User: A tryptophan on a strand, amid leucines and phenylalanines, marks the site on this target, a PemK/MazF family toxin from Lactobacillales.

Target: MINEIPEQGDIVKVNFNPSKGHEQQGYRPAVVVSNDLLNTKSPFVWVVPITNGNWEFPTHVKLDSRTQTQGRIYVEQLLMIDFKNRKVKFIERLPEEQLDEVLMLISEITEKESNK

Starting binder: QEEEEETEEERREREALIAQFERGVRVLRALKKFLRRWAKKVEKERNEDNEEYYREAMAEYRKAYRRYEENIEMAEREIEKLRAQ

The predicted pose of the binder on its target:
């Protein structure tokens, strides 16, 4: 196992926009939210970025002292990335409670709307 | 000419993988809808105190919207590949 396969709950650094030519500018932390089936059987993973912006939004999850990574998890910025030919650097595990919160928010986005 | 036979386990796995991509597409479509509703709210509440906020927020969400469309297209392409075996 020379390169790690991303696991759900991993905080990783990955380049979001490698085709733009500035790897260092696009190299950002993110939480892997896709499950092991997708992570191991496809060249893609789903991630939600972590950033230090002051933008507040209902789908943000703020990181705290339980992680060394700082900022907020921007669940609404969910994206699928092709990681097969990218370098993905593992940083740390997101605490299970915060992972549950992120996954719950993703699930809520797809829930049926309330009846009118 | 080698003939590939898919086991029942491999078929179930392939179908489960398709379902994961389909779930991702549903999430992205829901996010597109969510962003449009949010953008309409911001436009109604726009004033000189929140003008810079609105401009920056809309720029970021237009980028996210384009990315959702790209990711939906990518995921749908993967689904087509998997269904074709």
């Amino acid at each position: 196992m020379i390169n790690e396969i991303p696991e759900q709950g991993d905080i990783v650094k990955v380049n979001f926009n490698p085709s733009k030519g500035h790897e260092q500018q696009g190299y950002r932390p993110a939480v892997v939210v896709s499950n092991d089936l997708l992570n191991t059987k496809s060249p893609f993973v789903w991630v939600v970025p972590i950033t230090n912006g002051n933008w507040e939004f209902p789908t943000h999850v703020k990181l705290d002292s339980r992680t060394q990574t700082q900022g907020r998890i921007y669940v609404e910025q969910l994206l699928m990335i092709d990681f097969k030919n990218r370098k993905v650097k593992f940083i740390e595990r997101l605490p299970e409670e915060q992972l549950d919160e992120v996954l719950m928010l993703i699930s809520e986005i797809t829930e049926k709307e309330s009846n009118k | 000419q080698e003939e590939e036979e898919e086991t029942e386990e491999e078929r179930r796995e392939r179908e489960a993988l398709i379902a994961q991509f389909e779930r991702g597409v549903r999430v992205l479509r829901a996010l597109k809808k969510f962003l449009r509703r949010w953008a309409k709210k911001v436009e109604k509440e726009r004033n000189e105190d929140n003008e810079e906020y609105y401009r920056e927020a809309m720029a970021e969400y237009r980028k996210a919207y384009r990315r959702y469309e790209e990711n939906i297209e990518m995921a749908e392409r993967e689904i087509e590949k998997l269904r074709a075996q």

How do they meet?

Advisor: All structures and outcomes here are computed predictions, not laboratory measurements. On binder helix 1, Leu17 and Phe21 cover target Leu38, Leu28 meets that tryptophan, Trp46, and Lys33 and Arg37 form salt bridges with target Glu113. Helix 2 hydrogen-bonds to the target's backbone at Glu76 and Met80.

User: Does the binder mutation pair Tyr61Asp/Asn71Trp improve, impair or maintain binding?

Advisor: It is predicted to impair binding severely, so the start remains the working design. On helix 2, Tyr61 has no stable contact, while Asn71 hydrogen-bonds to target Met80. The variant cannot be placed reliably; losing that bond to a bulky ring is one possible cause.

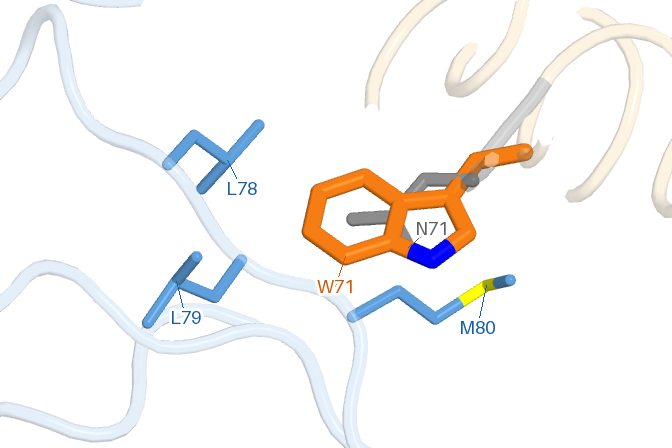
Asn71Trp near target Leu78, Leu79 and Met80, with the old side chain gray, the new orange and target residues blue. Throughout, dashed lines are the polar contacts of just the one model drawn; the description keeps to bonds found in a majority of the models.

User: How does Ala16Gly/Leu31Ile/Tyr68His rank against the working design?

Advisor: It is predicted to bind more strongly and becomes the working design. His68 keeps tyrosine's hydrogen bond to the target's Glu76 backbone, adds one to Leu78 and rests against Gln77. Positions 16 and 31 keep their partners. The compact ring may suit this backbone edge, though no mutation is isolated.

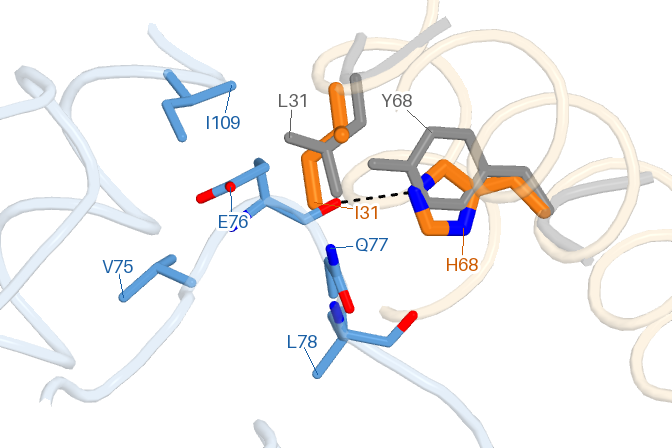
Leu31Ile and Tyr68His with target Glu76, Gln77, Leu78 and Ile109.

User: Does Ala30Gln/His68Gln/Glu78Val gain or lose affinity?

Advisor: It loses much predicted affinity and is dropped. Gln68 retains only the bond to target Leu78. Gln30 merely grazes target Ile109, where alanine nestles against Ile109 and Thr110, while Val78 still meets target Phe44. Poorer fit at both 30 and 68 may contribute.

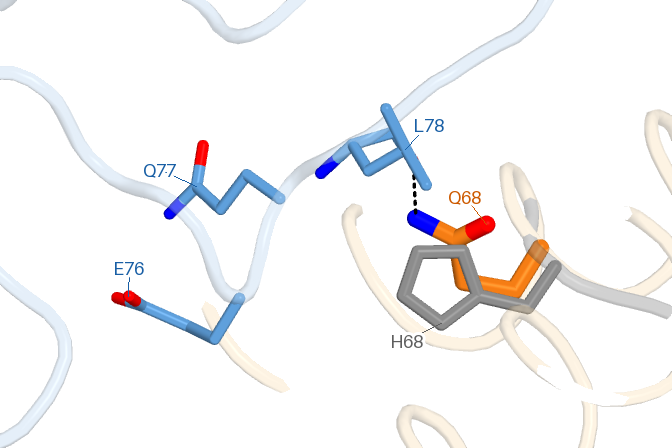
His68Gln with target Glu76, Gln77 and Leu78.

User: What is the likely effect of Trp38Phe/Glu60Arg?

Advisor: Modelled binding is impaired, so the working design stands. Either ring at 38, on helix 1, lies against target Phe57. On helix 2, Arg60 brushes target Gln77, as glutamate does, and also Trp55. Binder Ala75 leaves target Trp46, but the contacts hardly explain the decline.

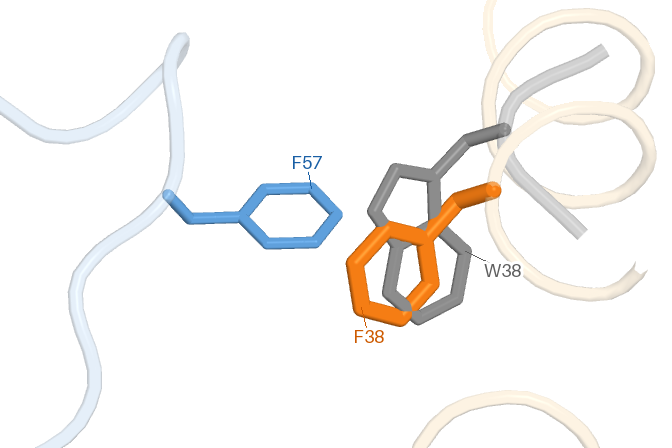
Trp38Phe with target Phe57.

User: Which binds more strongly, Gln20Glu/Val27Met/Leu28Val or the working design?

Advisor: Neither; the predictions look equivalent, and nothing is kept. Along helix 1, Glu20 preserves the hydrogen bond to target Asn35. Met27 gives up target Thr110 and Val28 gives up target Leu78, but both retain hydrophobic partners, which may suffice.

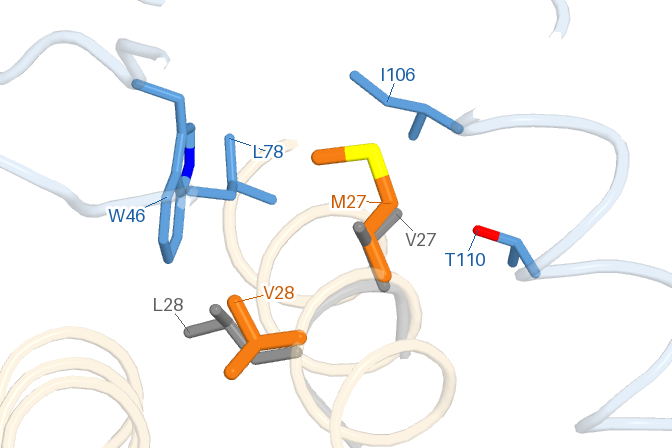
Val27Met and Leu28Val with target Trp46, Leu78, Ile106 and Thr110.

User: Is affinity gained or lost with Glu2Asn/Trp38Phe?

Advisor: Neither is predicted, so the working design stays. Position 2 lies in a loop without lasting target contact, and Phe38 meets target Phe57 as tryptophan does. The smaller ring seems adequate, which points to Glu60Arg as the liability in the earlier pairing.

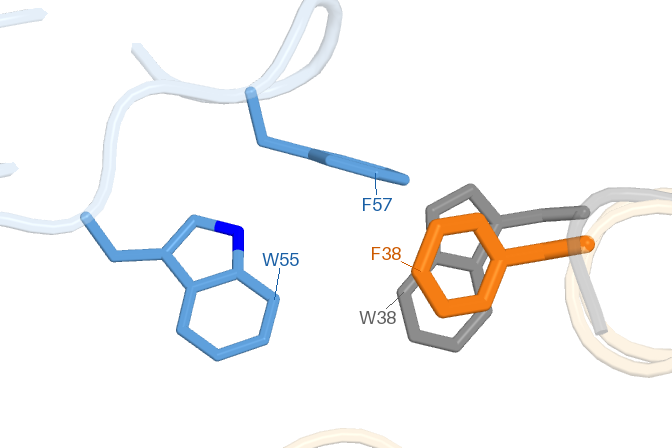
Trp38Phe with target Trp55 and Phe57.

User: Would Leu17Ile/Ala75Leu improve, impair or maintain binding?

Advisor: It is expected to impair binding greatly and is discarded. Leu17 spans target Leu37, Leu38 and Lys41; isoleucine reaches only Lys41, and binder Gln20 loses its bond to target Asn35. On helix 2, Leu75 keeps alanine's target partners, Trp46 and Met80. Branching near the backbone may fit poorly at 17, though crowding at 75 is also possible.

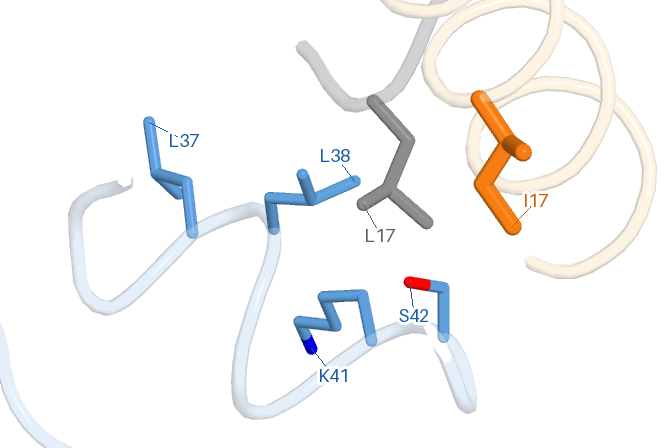
Leu17Ile with target Leu37, Leu38, Lys41 and Ser42.

User: Rank Glu13Val/Gly24Phe against the working design.

Advisor: The variant appears stronger in the prediction, and both helix 1 mutations carry forward. Gly24 scarcely reaches target Trp46, whereas phenylalanine presses against Trp46, Leu78, Leu79 and Met80. Val13 still touches target Lys41, without the salt bridge. Filling the hydrophobic space above glycine is the likelier explanation.

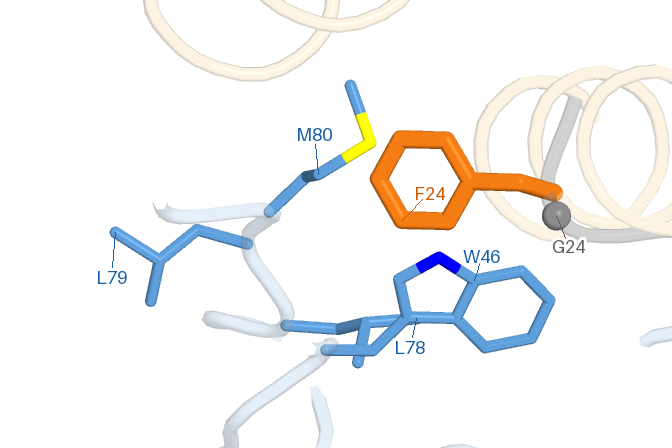
Gly24Phe with target Trp46, Leu78, Leu79 and Met80.

User: Does Lys33Glu/Arg37Tyr/Arg66Tyr/Glu78Arg lose or gain affinity?

Advisor: It loses predicted affinity and is set aside. Lys33 and Arg37 both engage target Glu113, the arginine through a salt bridge, and neither replacement holds a contact. On helix 2, position 66 stays unengaged and 78 stays on target Phe44. Removing positive charge beside the glutamate plausibly explains the loss.

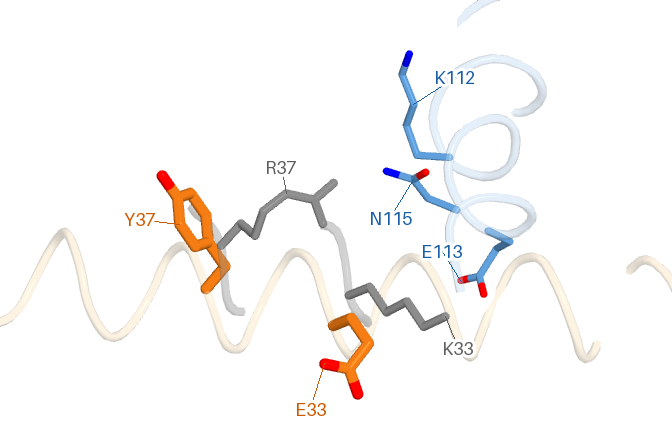
Lys33Glu and Arg37Tyr with target Lys112, Glu113 and Asn115.

User: Estimate the effect of Gln20Leu/Trp38Phe.

Advisor: Binding is predicted to hold level, and neither is adopted. Leu20 trades the hydrogen bond to target Asn35 for packing against Asn35, Leu37, Leu38 and Trp46. Phe38 adds target Trp55, while packing around target Glu113 recedes. These changes may offset each other.

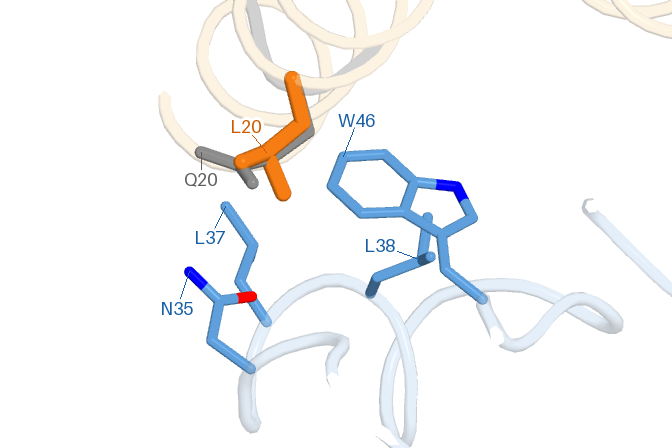
Gln20Leu with target Asn35, Leu37, Leu38 and Trp46.

User: Which is stronger, Val13Asp/Arg23Phe/Trp38Phe or the working design?

Advisor: They look equivalent as modelled, so the working design remains. Asp13 restores the salt bridge to target Lys41, Phe23 on helix 1 settles onto target Trp46, which arginine only skims, and Phe38 adds target Trp55. The bridge seems to matter little, perhaps because water competes for the charges.

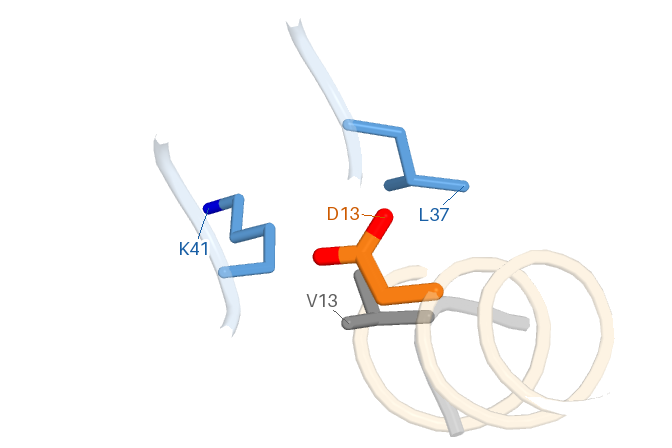
Val13Asp with target Leu37 and Lys41.

User: Does affinity rise or fall with Leu17Val/Phe24Tyr?

Advisor: Predicted affinity falls, and the pair is dropped. Val17 loses target Leu37 and Leu38 and only grazes Lys41 and Ser42. Tyr24 keeps phenylalanine's partners and adds a hydrogen bond to the target's Met80 backbone. The result echoes Leu17Ile, although burying a hydroxyl at 24 could also carry a cost.

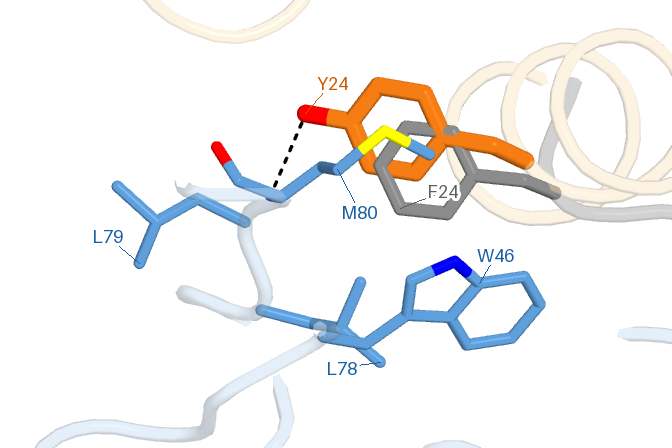
Phe24Tyr with target Trp46, Leu78, Leu79 and Met80.

User: Does Tyr53His/Arg66Met improve, impair or maintain binding?

Advisor: It is expected to maintain binding and is not kept. On helix 2, His53 stays against target Trp55 but lacks tyrosine's hydrogen bond to the Glu56 backbone, suggesting that bond is dispensable. Position 66 again finds no steady partner.

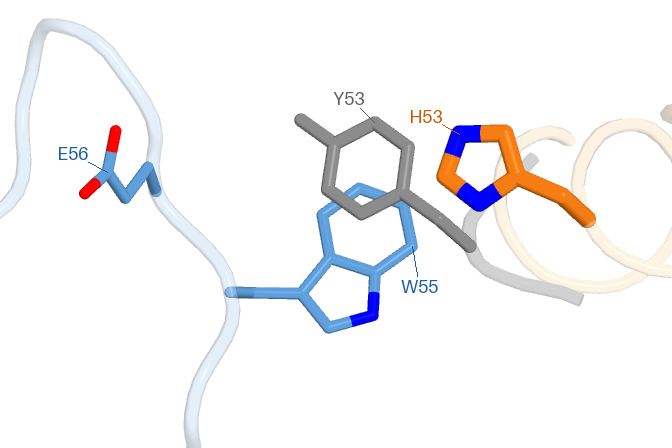
Tyr53His with target Trp55 and Glu56.

User: Where does Phe34Met/Glu56Asp rank?

Advisor: Level with the working design in predicted strength, so nothing changes. On helix 1, Met34 keeps target Phe57 and Thr59 while releasing Glu113, so a flexible hydrophobic chain can apparently replace the ring. Neither acid at binder position 56, on helix 2, engages the target.

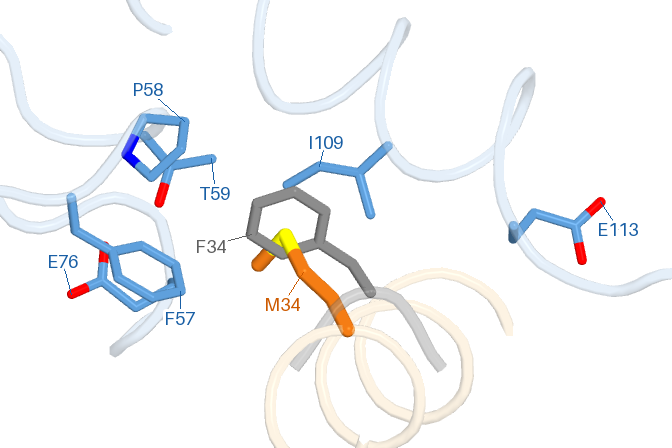
Phe34Met with target Phe57, Thr59 and Glu113.

User: Does Val27Phe/Ala57Pro gain or lose affinity?

Advisor: The prediction shows neither, and the working design stays. Phe27 extends from target Ile106 to Leu78 and Ile109, but binder Leu28 and Ile31 lose that same leucine, so packing may simply be redistributed. Pro57, on helix 2, sits more closely against target Trp55 than alanine does.

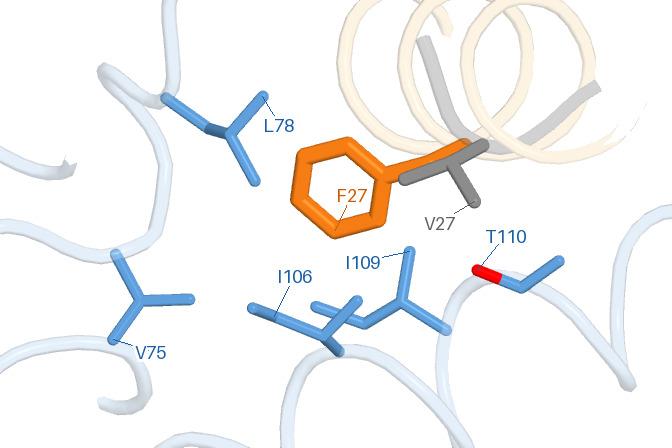
Val27Phe with target Leu78, Ile106 and Ile109.

User: What should Ala30Pro/Glu56Gln do to binding?

Advisor: It is predicted to impair binding and is rejected. Pro30 keeps target Ile109 and swaps Glu113 for Thr110, while binder Lys33 and Phe34 also leave that glutamate. Gln56 stays unengaged. Proline lacks the backbone hydrogen a helix uses, so it may distort this part of helix 1.

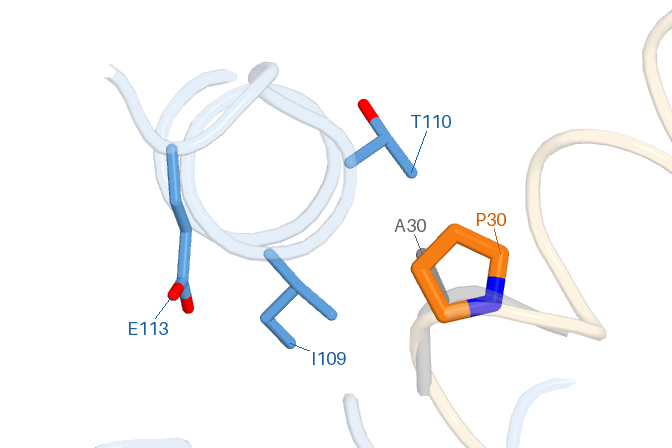
Ala30Pro with target Ile109, Thr110 and Glu113.

User: Is Gly16Ala/Trp38Phe or the working design stronger?

Advisor: Neither, as computed, so the working design holds. Position 16 only brushes target Leu37 either way, and Phe38 adds target Trp55 to Phe57. This reversal suggests that Ala16Gly contributes little to the second trial's gain.

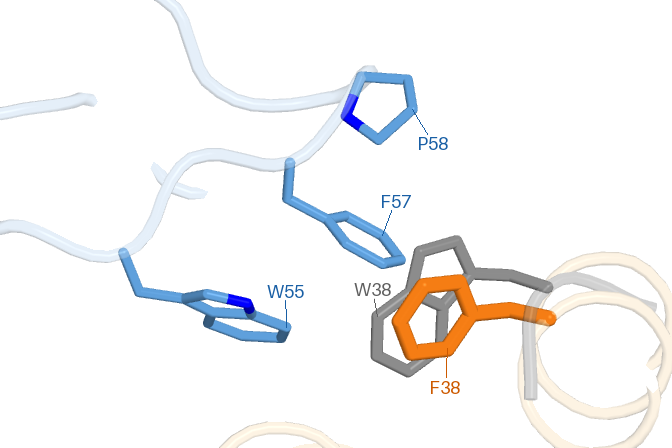
Trp38Phe with target Trp55, Phe57 and Pro58.

User: Is Leu17Phe/Glu56Tyr a gain or a loss in affinity?

Advisor: A large predicted loss, and it is discarded. Phe17 abandons target Leu37, Leu38 and Lys41 for Ser42, Pro43 and Phe44, while Tyr56 picks up target Trp55. The binder shifts, and its Val13, Gln20 and Phe21 lose contacts. The ring may be too large for leucine's niche.

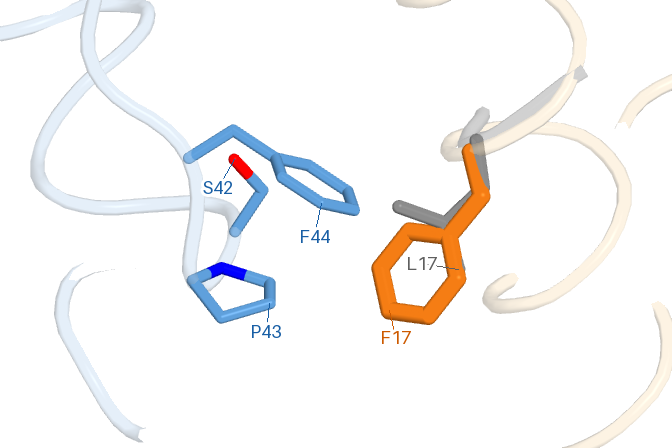
Leu17Phe with target Ser42, Pro43 and Phe44, the old binder overlaid on the new pose.

User: Does Arg23Phe/Val27Ala/Trp38Phe/Glu60Leu improve, impair or maintain binding?

Advisor: It is predicted to improve binding, and all are kept. Phe23 covers target Trp46, Ile106 and Thr110 as Ala27 draws back from target Ile106. Position 60 moves from target Trp55 to Phe57 and Tyr74, with a backbone hydrogen bond to Gln77, and Phe38 adds target Pro58. Since Phe23 and Phe38 appear together in a neutral trial, the gain may come from leucine suiting the aromatic patch, or from Ala27 making room for Phe23.

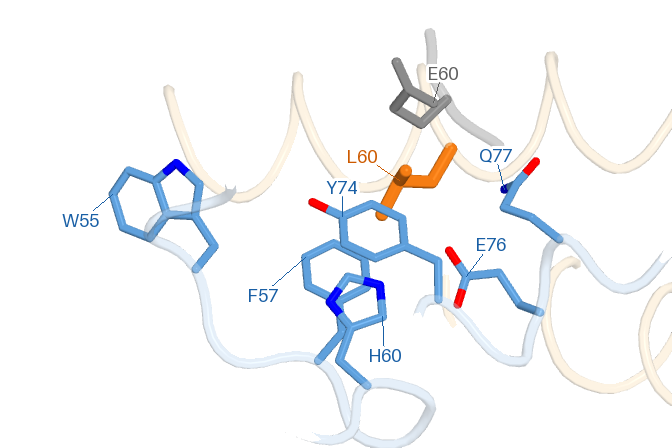
Glu60Leu with target Trp55, Phe57, Tyr74 and Gln77.

User: Which design is best overall?

Advisor: This one, with a confidently modelled interface and far better predicted binding than the start: QEEEEETEEERRVREGLIAQFEFFVRALRAIKKFLRRFAKKVEKERNEDNEEYYREAMALYRKAYRRHEENIEMAEREIEKLRAQ

It carries Glu13Val/Ala16Gly/Arg23Phe/Gly24Phe/Val27Ala/Leu31Ile/Trp38Phe/Glu60Leu/Tyr68His.

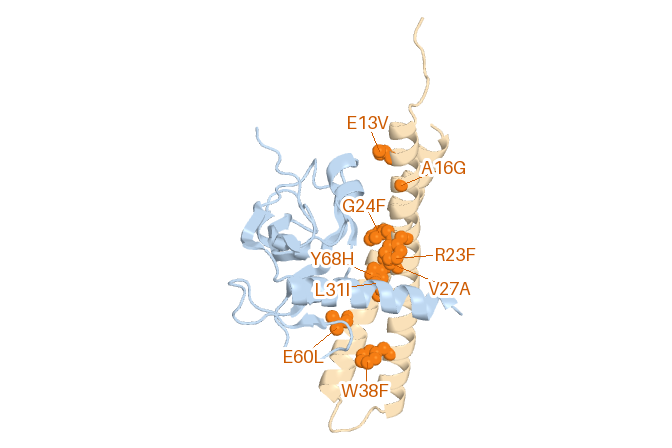
The final complex, with the target pale blue, the binder pale orange and side chains differing from the start as orange spheres.

User: What does this target want from a binder?

Advisor: The predictions favor broad hydrophobic cover with a few polar anchors, though grouped mutations make individual roles inferences. On helix 1, that means leucine at 17 against target Leu37 and Leu38, phenylalanines at 21, 23 and 24 over the patch around target Trp46 and Met80, alanine at 30, and positive side chains at 33 and 37 beside target Glu113. On helix 2, they favor His68 and Asn71 bonding to the target's backbone from Glu76 to Met80, and leucine at 60 against target Phe57 and Tyr74. Binder positions 13, 20, 27, 34, 38 and 53 tolerate some variety.

The changes to avoid are those accompanying predicted losses: beta-branched or aromatic residues at 17, proline or glutamine at 30, removal of the charges at 33 and 37, arginine at 60, glutamine at 68 and tryptophan at 71.